# Mutating a helical minibinder against a DUF4258 protein

The surface covered by the binder was a stretch of β-sheet with exposed leucine, methionine and valine side chains, bordered by charged residues on the strands, loops and nearby helices. It belonged to a DUF4258 domain-containing protein from Actinomycetota.

Target sequence: MSTGPVIADSARRHAIDDRDIIHAFNHPMWFEELGDGLVMIIGPSRSAQMVEVGVVDSEAGPVIVHAMPARRKFLR

Starting minibinder, 76 residues: EDAFYRALRRVLARILRRGLSFAELVSLASRALEFLPYDAEEDEDIRELVREIEEAKTKEEVEEAIREIIRVLERM

In silico complex, binder last:
């Protein structure tokens, strides 16, 4: 059984509930690979509000380093 | 210590090291910079540097702007 992603303190700067961050992480509507292991995910919170989630690879698995309400420029 | 800014700085530093063409450098850097968080996106130094990349005529101008963006992000 794999464990879920680790949520770094930087991901909590915008006060998104951890469960909403995880929901968006697990239900990507789209994503962008920025290089060097950094991926940005756009997906819904549990209340269907769009969240942007930044994830980096690590030896221990994915680490969520960024989460905030998705900025309008990423919503189509 | 913001892990997301550190990840973005690593992406930008990698782009500088790749020996990219002028067009590739502009394209990849501009793409990564679209994901700057709200407070960095509104920073006047960052906004001017992004504009300098958009208006650059040489690879060296783009590279210097990217280096300076990295320095600004280190202070944030």
């Amino acid at each position: 059984m794999s464990t879920g992603p680790v949520i770094a303190d930087s991901a909590r700067r915008h006060a998104i509930d951890d469960r909403d961050i995880i929901h968006a992480f697990n239900h990507p509507m789209w994503f962008e690979e920025l290089g060097d292991g950094l991926v940005m995910i756009i997906g819904p919170s549990r209340s269907a509000q769009m969240v942007e989630v930044g994830v980096v690879d690590s030896e221990a698995g994915p680490v969520i380093v960024h989460a905030m309400p998705a900025r309008r420029k990423f919503l189509r | 210590e913001d892990a997301f800014y550190r990840a973005l700085r690593r992406v930008l530093a990698r782009i500088l090291r790749r020996g990219l063409s002028f067009a590739e450098l502009v394209s990849l850097a501009s793409r990564a910079l679209e994901f700057l968080p709200y407070d960095a996106e509104e920073d006047e130094d960052i906004r001017e540097l992004v504009r300098e990349i958009e208006e650059a005529k040489t690879k060296e101008e783009v590279e210097e702007a990217i280096r300076e963006i990295i320095r600004v992000l280190e202070r944030m």

All structures and changes in binding described here were computed, not measured. Each candidate was made from the baseline, meaning the best design up to that point, and compared with it. Mutations always refer to the binder.

## Phe4His/Glu34Trp

Binder Phe4, in helix 1, lay against target Leu38, Met40, Val65 and His66, while Glu34, in helix 2, made a backbone hydrogen bond to target Lys73. Mutating the pair pushed predicted binding sharply downward.

The candidate could not be placed reliably on the target. A polar imidazole probably suited the greasy patch less well than a phenyl ring, though the tryptophan may have shared the blame.

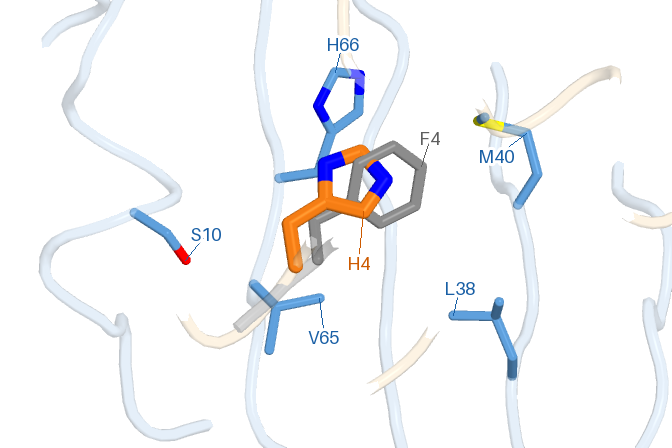
Phe4His, with the old side chain in gray, the new one in orange, and target Ser10, Leu38, Met40, Val65 and His66 in blue. Only one of the repeated predictions is pictured each time, with dashes for its possible hydrogen bonds; the discussion ignores those that don't recur across predictions.

## Ala3Leu/Leu36Tyr

Ala3, in binder helix 1, rested on target Val65, and the backbone of Leu36, in the loop after helix 2, hydrogen-bonded to target Arg71. With both side chains enlarged, the computed verdict was strongly unfavorable.

No dependable binding mode emerged. Crowding near Val65 was a plausible cause, but the two mutations could not be separated.

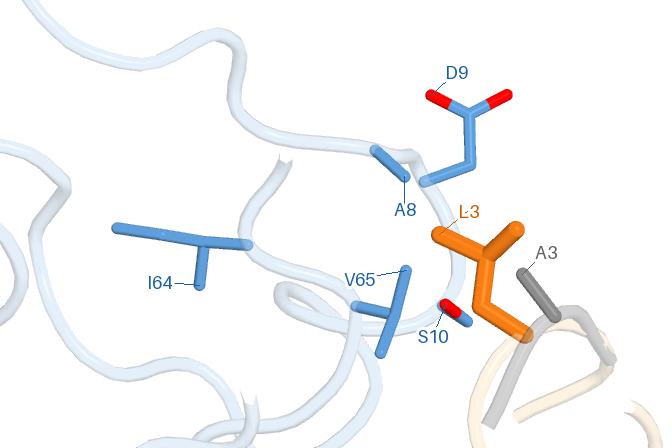
Ala3Leu laid onto the baseline pose, beside target Ala8, Asp9, Ser10, Ile64 and Val65.

## Asp2Ser

Asp2, just ahead of binder helix 1, formed a salt bridge with target Arg13. With serine there, modelled binding appeared greatly diminished.

The complex was too uncertain to show new contacts. Serine is both shorter and uncharged, so the result did not establish that the salt bridge itself was what mattered.

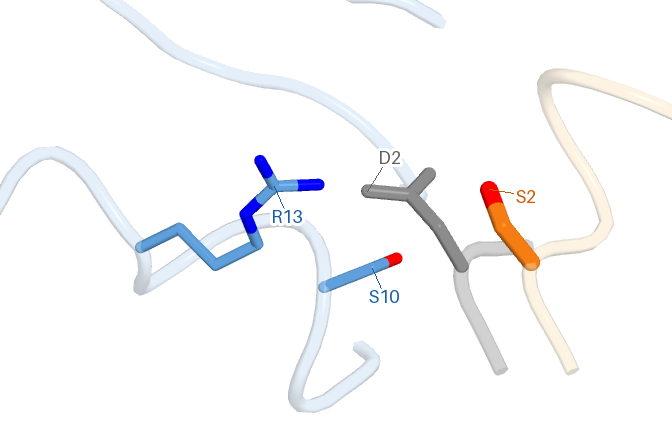
Asp2Ser with target Ser10 and Arg13.

## Arg10Tyr

Binder Arg10 reached from helix 1 to Asp36 in a target loop, lying against it and forming a salt bridge. The predicted effect of tyrosine was heavily unfavorable.

The binder no longer had a well-defined position. A rigid, neutral ring was presumably a poor substitute for a flexible cation beside that carboxylate.

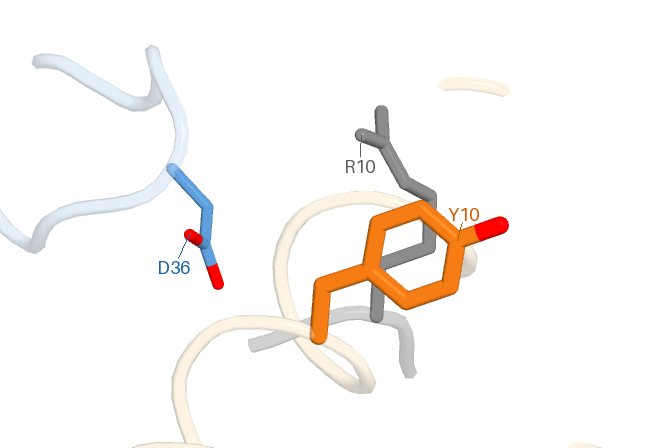
Arg10Tyr with target Asp36.

## Arg14Lys

One turn further along helix 1, Arg14 only grazed target Asp36. The lysine candidate was predicted to underperform the baseline by a wide margin.

It gave no trustworthy complex. The charge was conserved and the original contact was marginal, so the contacts did not explain the loss.

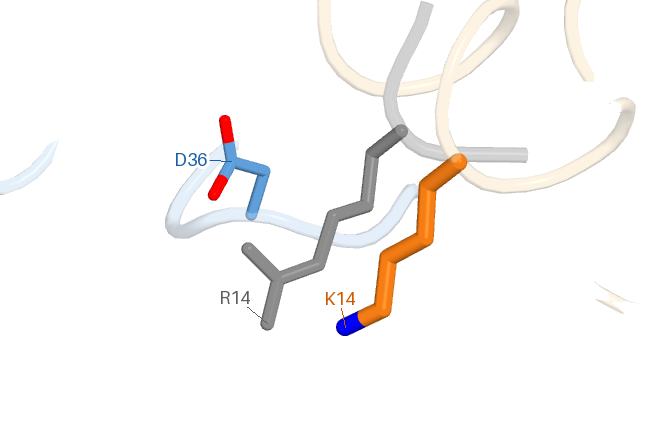
Arg14Lys with target Asp36.

## Phe4His/Arg10Gln

This pair altered both the helix 1 ring lying on target Leu38, Met40, Val65 and His66 and the arginine paired with target Asp36. The prediction marked it as probably a much worse binder.

Its placement was unresolved. Weaker hydrophobic packing and the lost charge pair could each have contributed, and Phe4His was never tested alone.

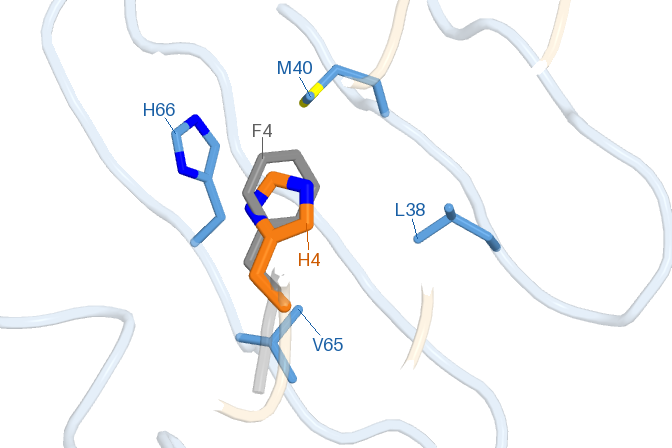
Phe4His with target Leu38, Met40, Val65 and His66.

## Leu36Asp

The binder's loop residue Leu36 held target Arg71 through a backbone hydrogen bond. Aspartate drove computed binding steeply down.

No reliable interface remained to inspect. An acid near an arginine might look attractive, but the existing bond came from the main chain, and the leucine side chain may have helped to hold that loop in shape.

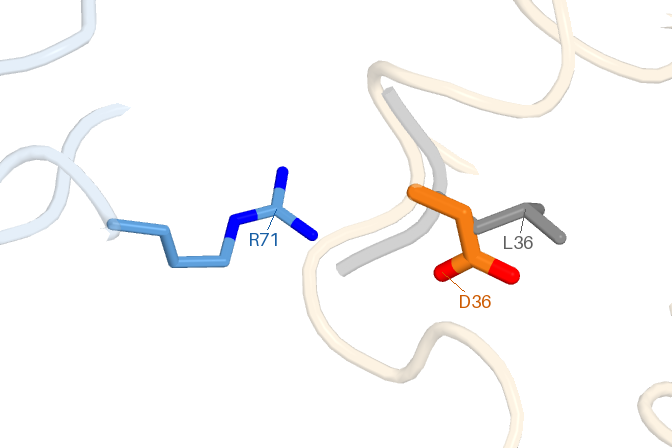
Leu36Asp laid onto the baseline pose, with target Arg71.

## Ala3Phe

Here the binder methyl group resting on target Val65 was exchanged for an aromatic side chain, with no other mutation. The predicted effect on binding was judged very unfavorable.

The model found no convincing way to seat the binder. Together with the earlier leucine candidate, this suggested that helix 1 ran too close to the target for bulk at position 3.

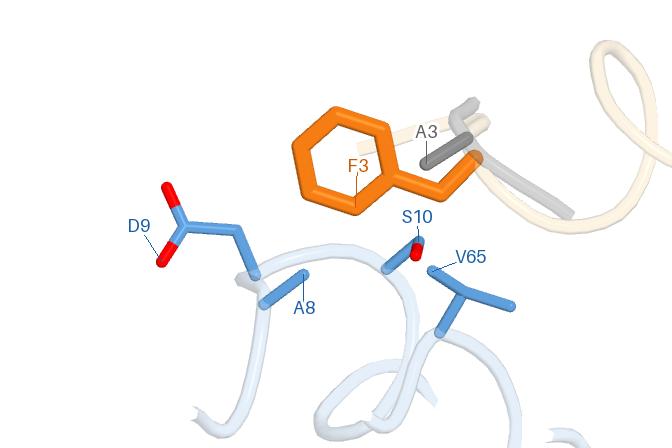
Ala3Phe laid onto the baseline pose, beside target Ala8, Asp9, Ser10 and Val65.

## Arg31Leu

Arg31, in binder helix 2, lay along target Glu32 and formed a salt bridge with it. In the presence of leucine, predicted binding appeared much weaker.

The arrangement of the chains became uncertain, perhaps because leucine left the target carboxylate facing a hydrocarbon instead of a countercharge. The starting design remained the baseline.

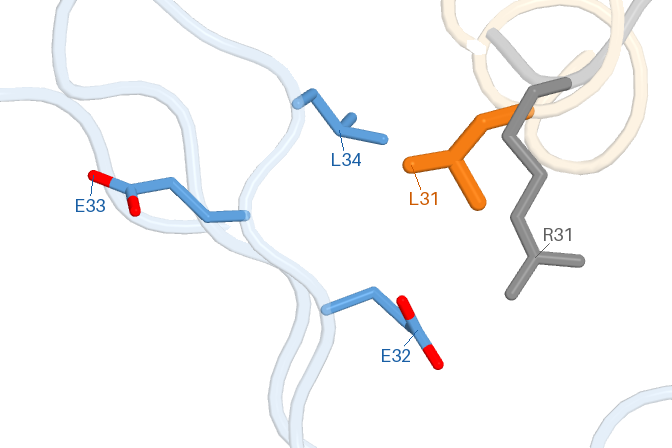
Arg31Leu with target Glu32, Glu33 and Leu34.

## Val11Ala/Arg14Glu

In binder helix 1, Val11 sat on target Leu34 and Leu38, while Arg14 brushed target Asp36. Together the mutations pushed predicted binding strongly upward, and both were carried forward.

Ala11 still met those leucines and also touched target Gly35. Glu14 lay against target Asp36 and hydrogen-bonded to its backbone, which may explain how one acid was tolerated beside another. The smaller alanine possibly let the helix settle closer, but neither mutation could be credited alone.

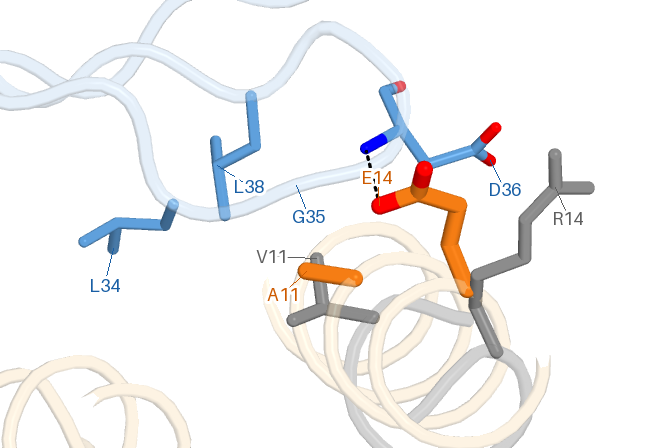
Val11Ala/Arg14Glu with target Leu34, Gly35, Asp36 and Leu38.

## Leu8Ala

Binder Leu8, also in helix 1, leaned on target Leu38. Trimming it to alanine registered as a large loss in computed binding.

The candidate lacked a credible docked position. Alanine was probably too short to reach Leu38 from here, and it may also have loosened the binder's own core.

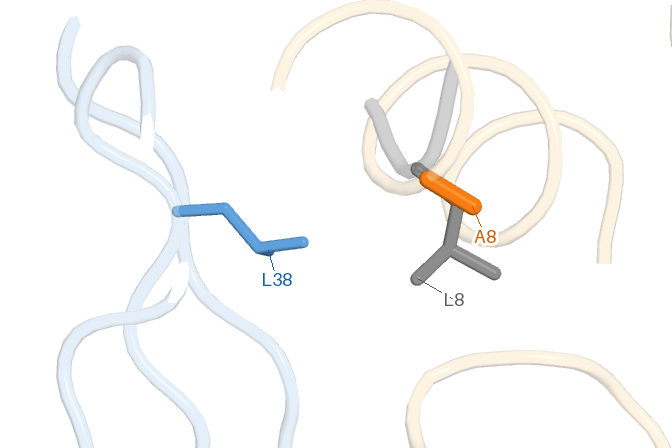
Leu8Ala laid onto the baseline pose, with target Leu38.

## Ala11His/Pro37Trp

Binder Ala11 fitted against target Leu34, Gly35 and Leu38, whereas Pro37, in the binder loop, scarcely reached target Arg71. The double mutant fell far short of the baseline in predicted binding.

Its contacts could not be assigned with confidence. A clash from histidine would fit a preference for small residues at position 11, although replacing the proline could also have disturbed the loop.

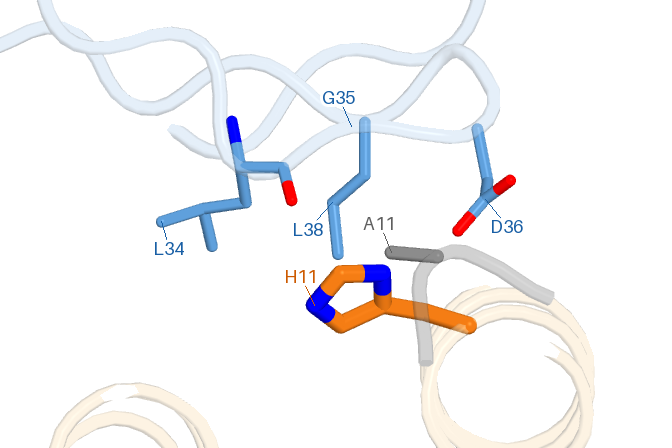
Ala11His with target Leu34, Gly35, Asp36 and Leu38.

## Phe35Trp

In the baseline, Phe35 at the end of binder helix 2 nestled among target Trp30, Leu34, Met40 and Phe74, with its backbone bonded to target Arg71. The tryptophan candidate was predicted to be a much better binder and became the baseline.

Trp35 kept those contacts, extended to target Ile42 and Glu52, and hydrogen-bonded to target Glu32. Next door, binder Glu34 gained a salt bridge with target Lys73. The indole seemed to fill the hydrophobic hollow more completely while offering its NH to the acidic rim.

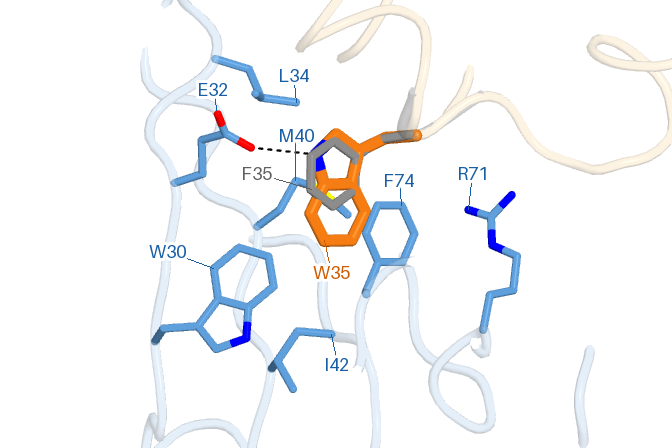
Phe35Trp with target Trp30, Glu32, Leu34, Met40, Ile42, Arg71 and Phe74.

## Tyr38Pro

Tyr38, at the start of binder helix 3, lay against target Arg71. Proline moved predicted binding upward and was kept.

Pro38 rested on target Met68 instead. Binder Glu41 recovered its salt bridge with target Arg71, and binder Phe4 its contact with target Leu38. Proline is well suited to the first turn of a helix, and removing the tyrosine ring may have freed Arg71 to pair with the glutamate.

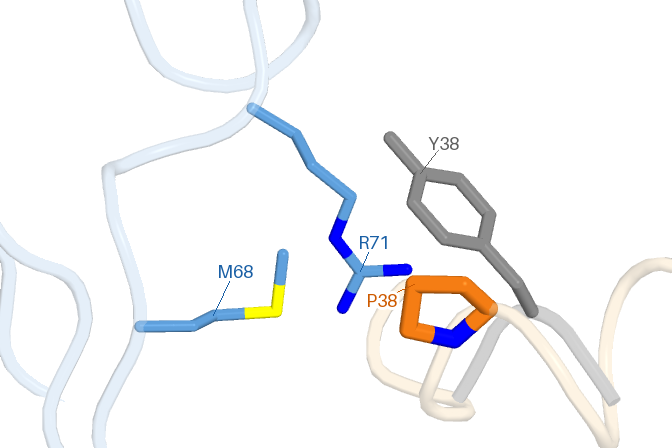
Tyr38Pro with target Met68 and Arg71.

## Ile15Gln

Ile15, in binder helix 1, made only glancing contact with target Leu34. With glutamine in its place, modelled binding appeared severely diminished.

Gln15 did hydrogen-bond to the Leu34 backbone and touch target Gly35, and binder Arg31 bonded to the backbone of target Glu33. However, binder Glu14 now sat close to the like charge of target Asp36, Phe4 left target Leu38, and Glu34 lost its salt bridge with target Lys73. The new hydrogen bonds apparently came at the expense of the wider fit.

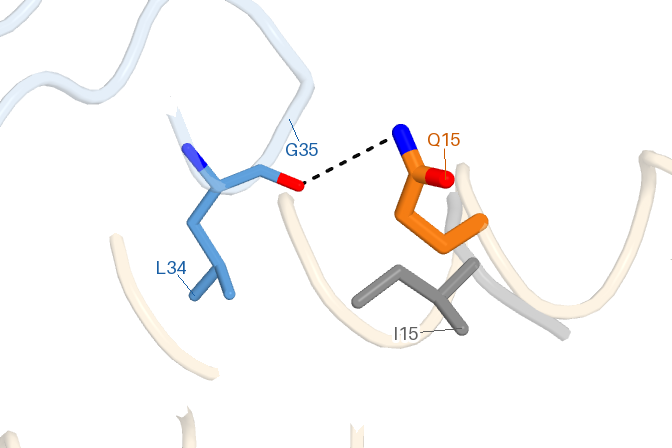
Ile15Gln with target Leu34 and Gly35.

## Asp2Asn

Binder Asp2, still paired with target Arg13, was changed to its amide counterpart. The predicted effect was essentially null, and the baseline kept aspartate.

Asn2 only skimmed target Ser10 and Arg13, so the salt bridge looked dispensable here. The contrast with serine might have reflected side-chain shape, or a baseline that had since become more tolerant.

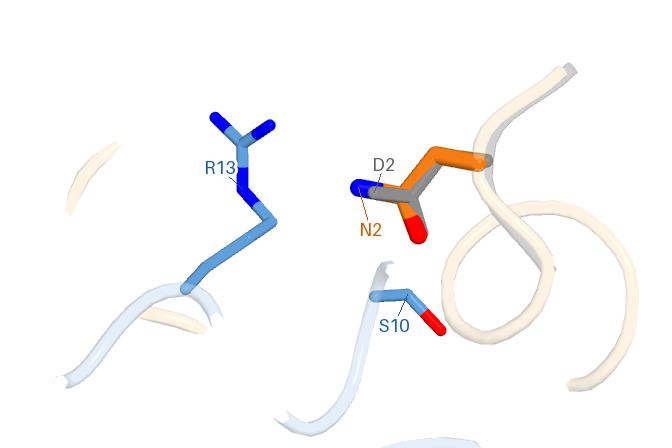
Asp2Asn with target Ser10 and Arg13.

## Ile15Gln/Glu41Leu

This candidate altered Ile15, at the fringe of target Leu34, together with Glu41 in helix 3, which formed salt bridges with target Arg71 and Lys73. It underperformed the baseline in predicted binding and was not kept.

Gln15 again bonded to the Leu34 backbone and touched target Gly35, while Leu41 hardly reached the basic residues. Binder Trp35 gained packing against target Glu32, but Phe4 again lost target Leu38 and Glu34 its salt bridge with target Lys73. The drop was smaller than with Ile15Gln alone, so the glutamine probably accounted for it, leaving no evidence that Glu41 was essential.

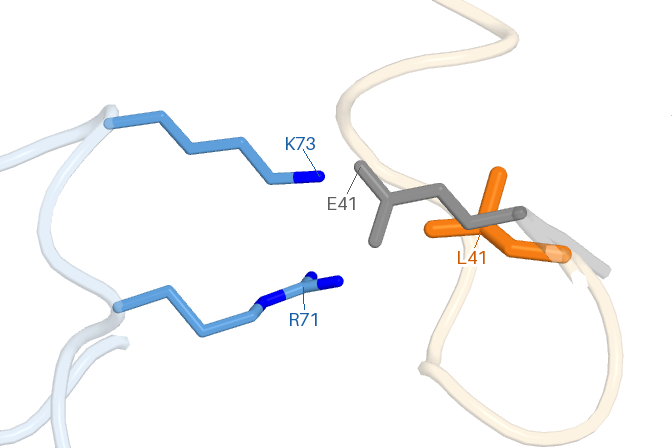
Glu41Leu with target Arg71 and Lys73.

## Val11Ala/Arg14Glu/Phe35Trp/Tyr38Pro

The best design overall carried these four mutations. Its interface was modelled with confidence, and its predicted binding was far better than that of the start. In this model binder Glu14 still lay against target Asp36, although without the backbone hydrogen bond.

Final sequence: EDAFYRALRRALAEILRRGLSFAELVSLASRALEWLPPDAEEDEDIRELVREIEEAKTKEEVEEAIREIIRVLERM

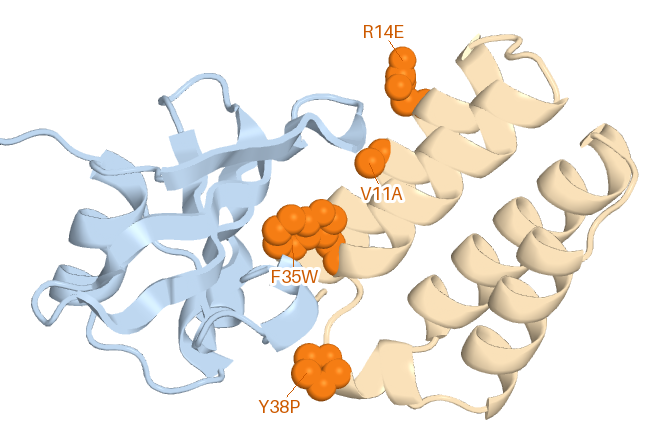
The whole final complex, with the target in pale blue, the binder in pale orange, and the side chains that differ from the start as orange spheres.

The predictions favored a binder that covered the target's hydrophobic sheet with side chains matched to the available room. The clearest single gain came from tryptophan at position 35, among target Trp30, Leu34, Met40, Ile42 and Phe74 and bonded to Glu32. Helix 1 did best with Phe4 and Leu8 over the patch around target Leu38, and with alanines at positions 3 and 11, the latter tested together with Glu14. At the rim, the models favored Arg10 and Arg31 opposite target Asp36 and Glu32, Leu36 in the loop whose backbone held target Arg71, and proline opening helix 3 beside target Met68.

The predictions argued against bulk at position 3 and probably 11, against shortening Leu8, and against the polar replacements tried at positions 15, 36 and possibly 4. The salt bridges from Asp2 and Glu41 seemed more negotiable, and an added hydrogen bond brought no predicted benefit when the surrounding packing and charge pairing suffered.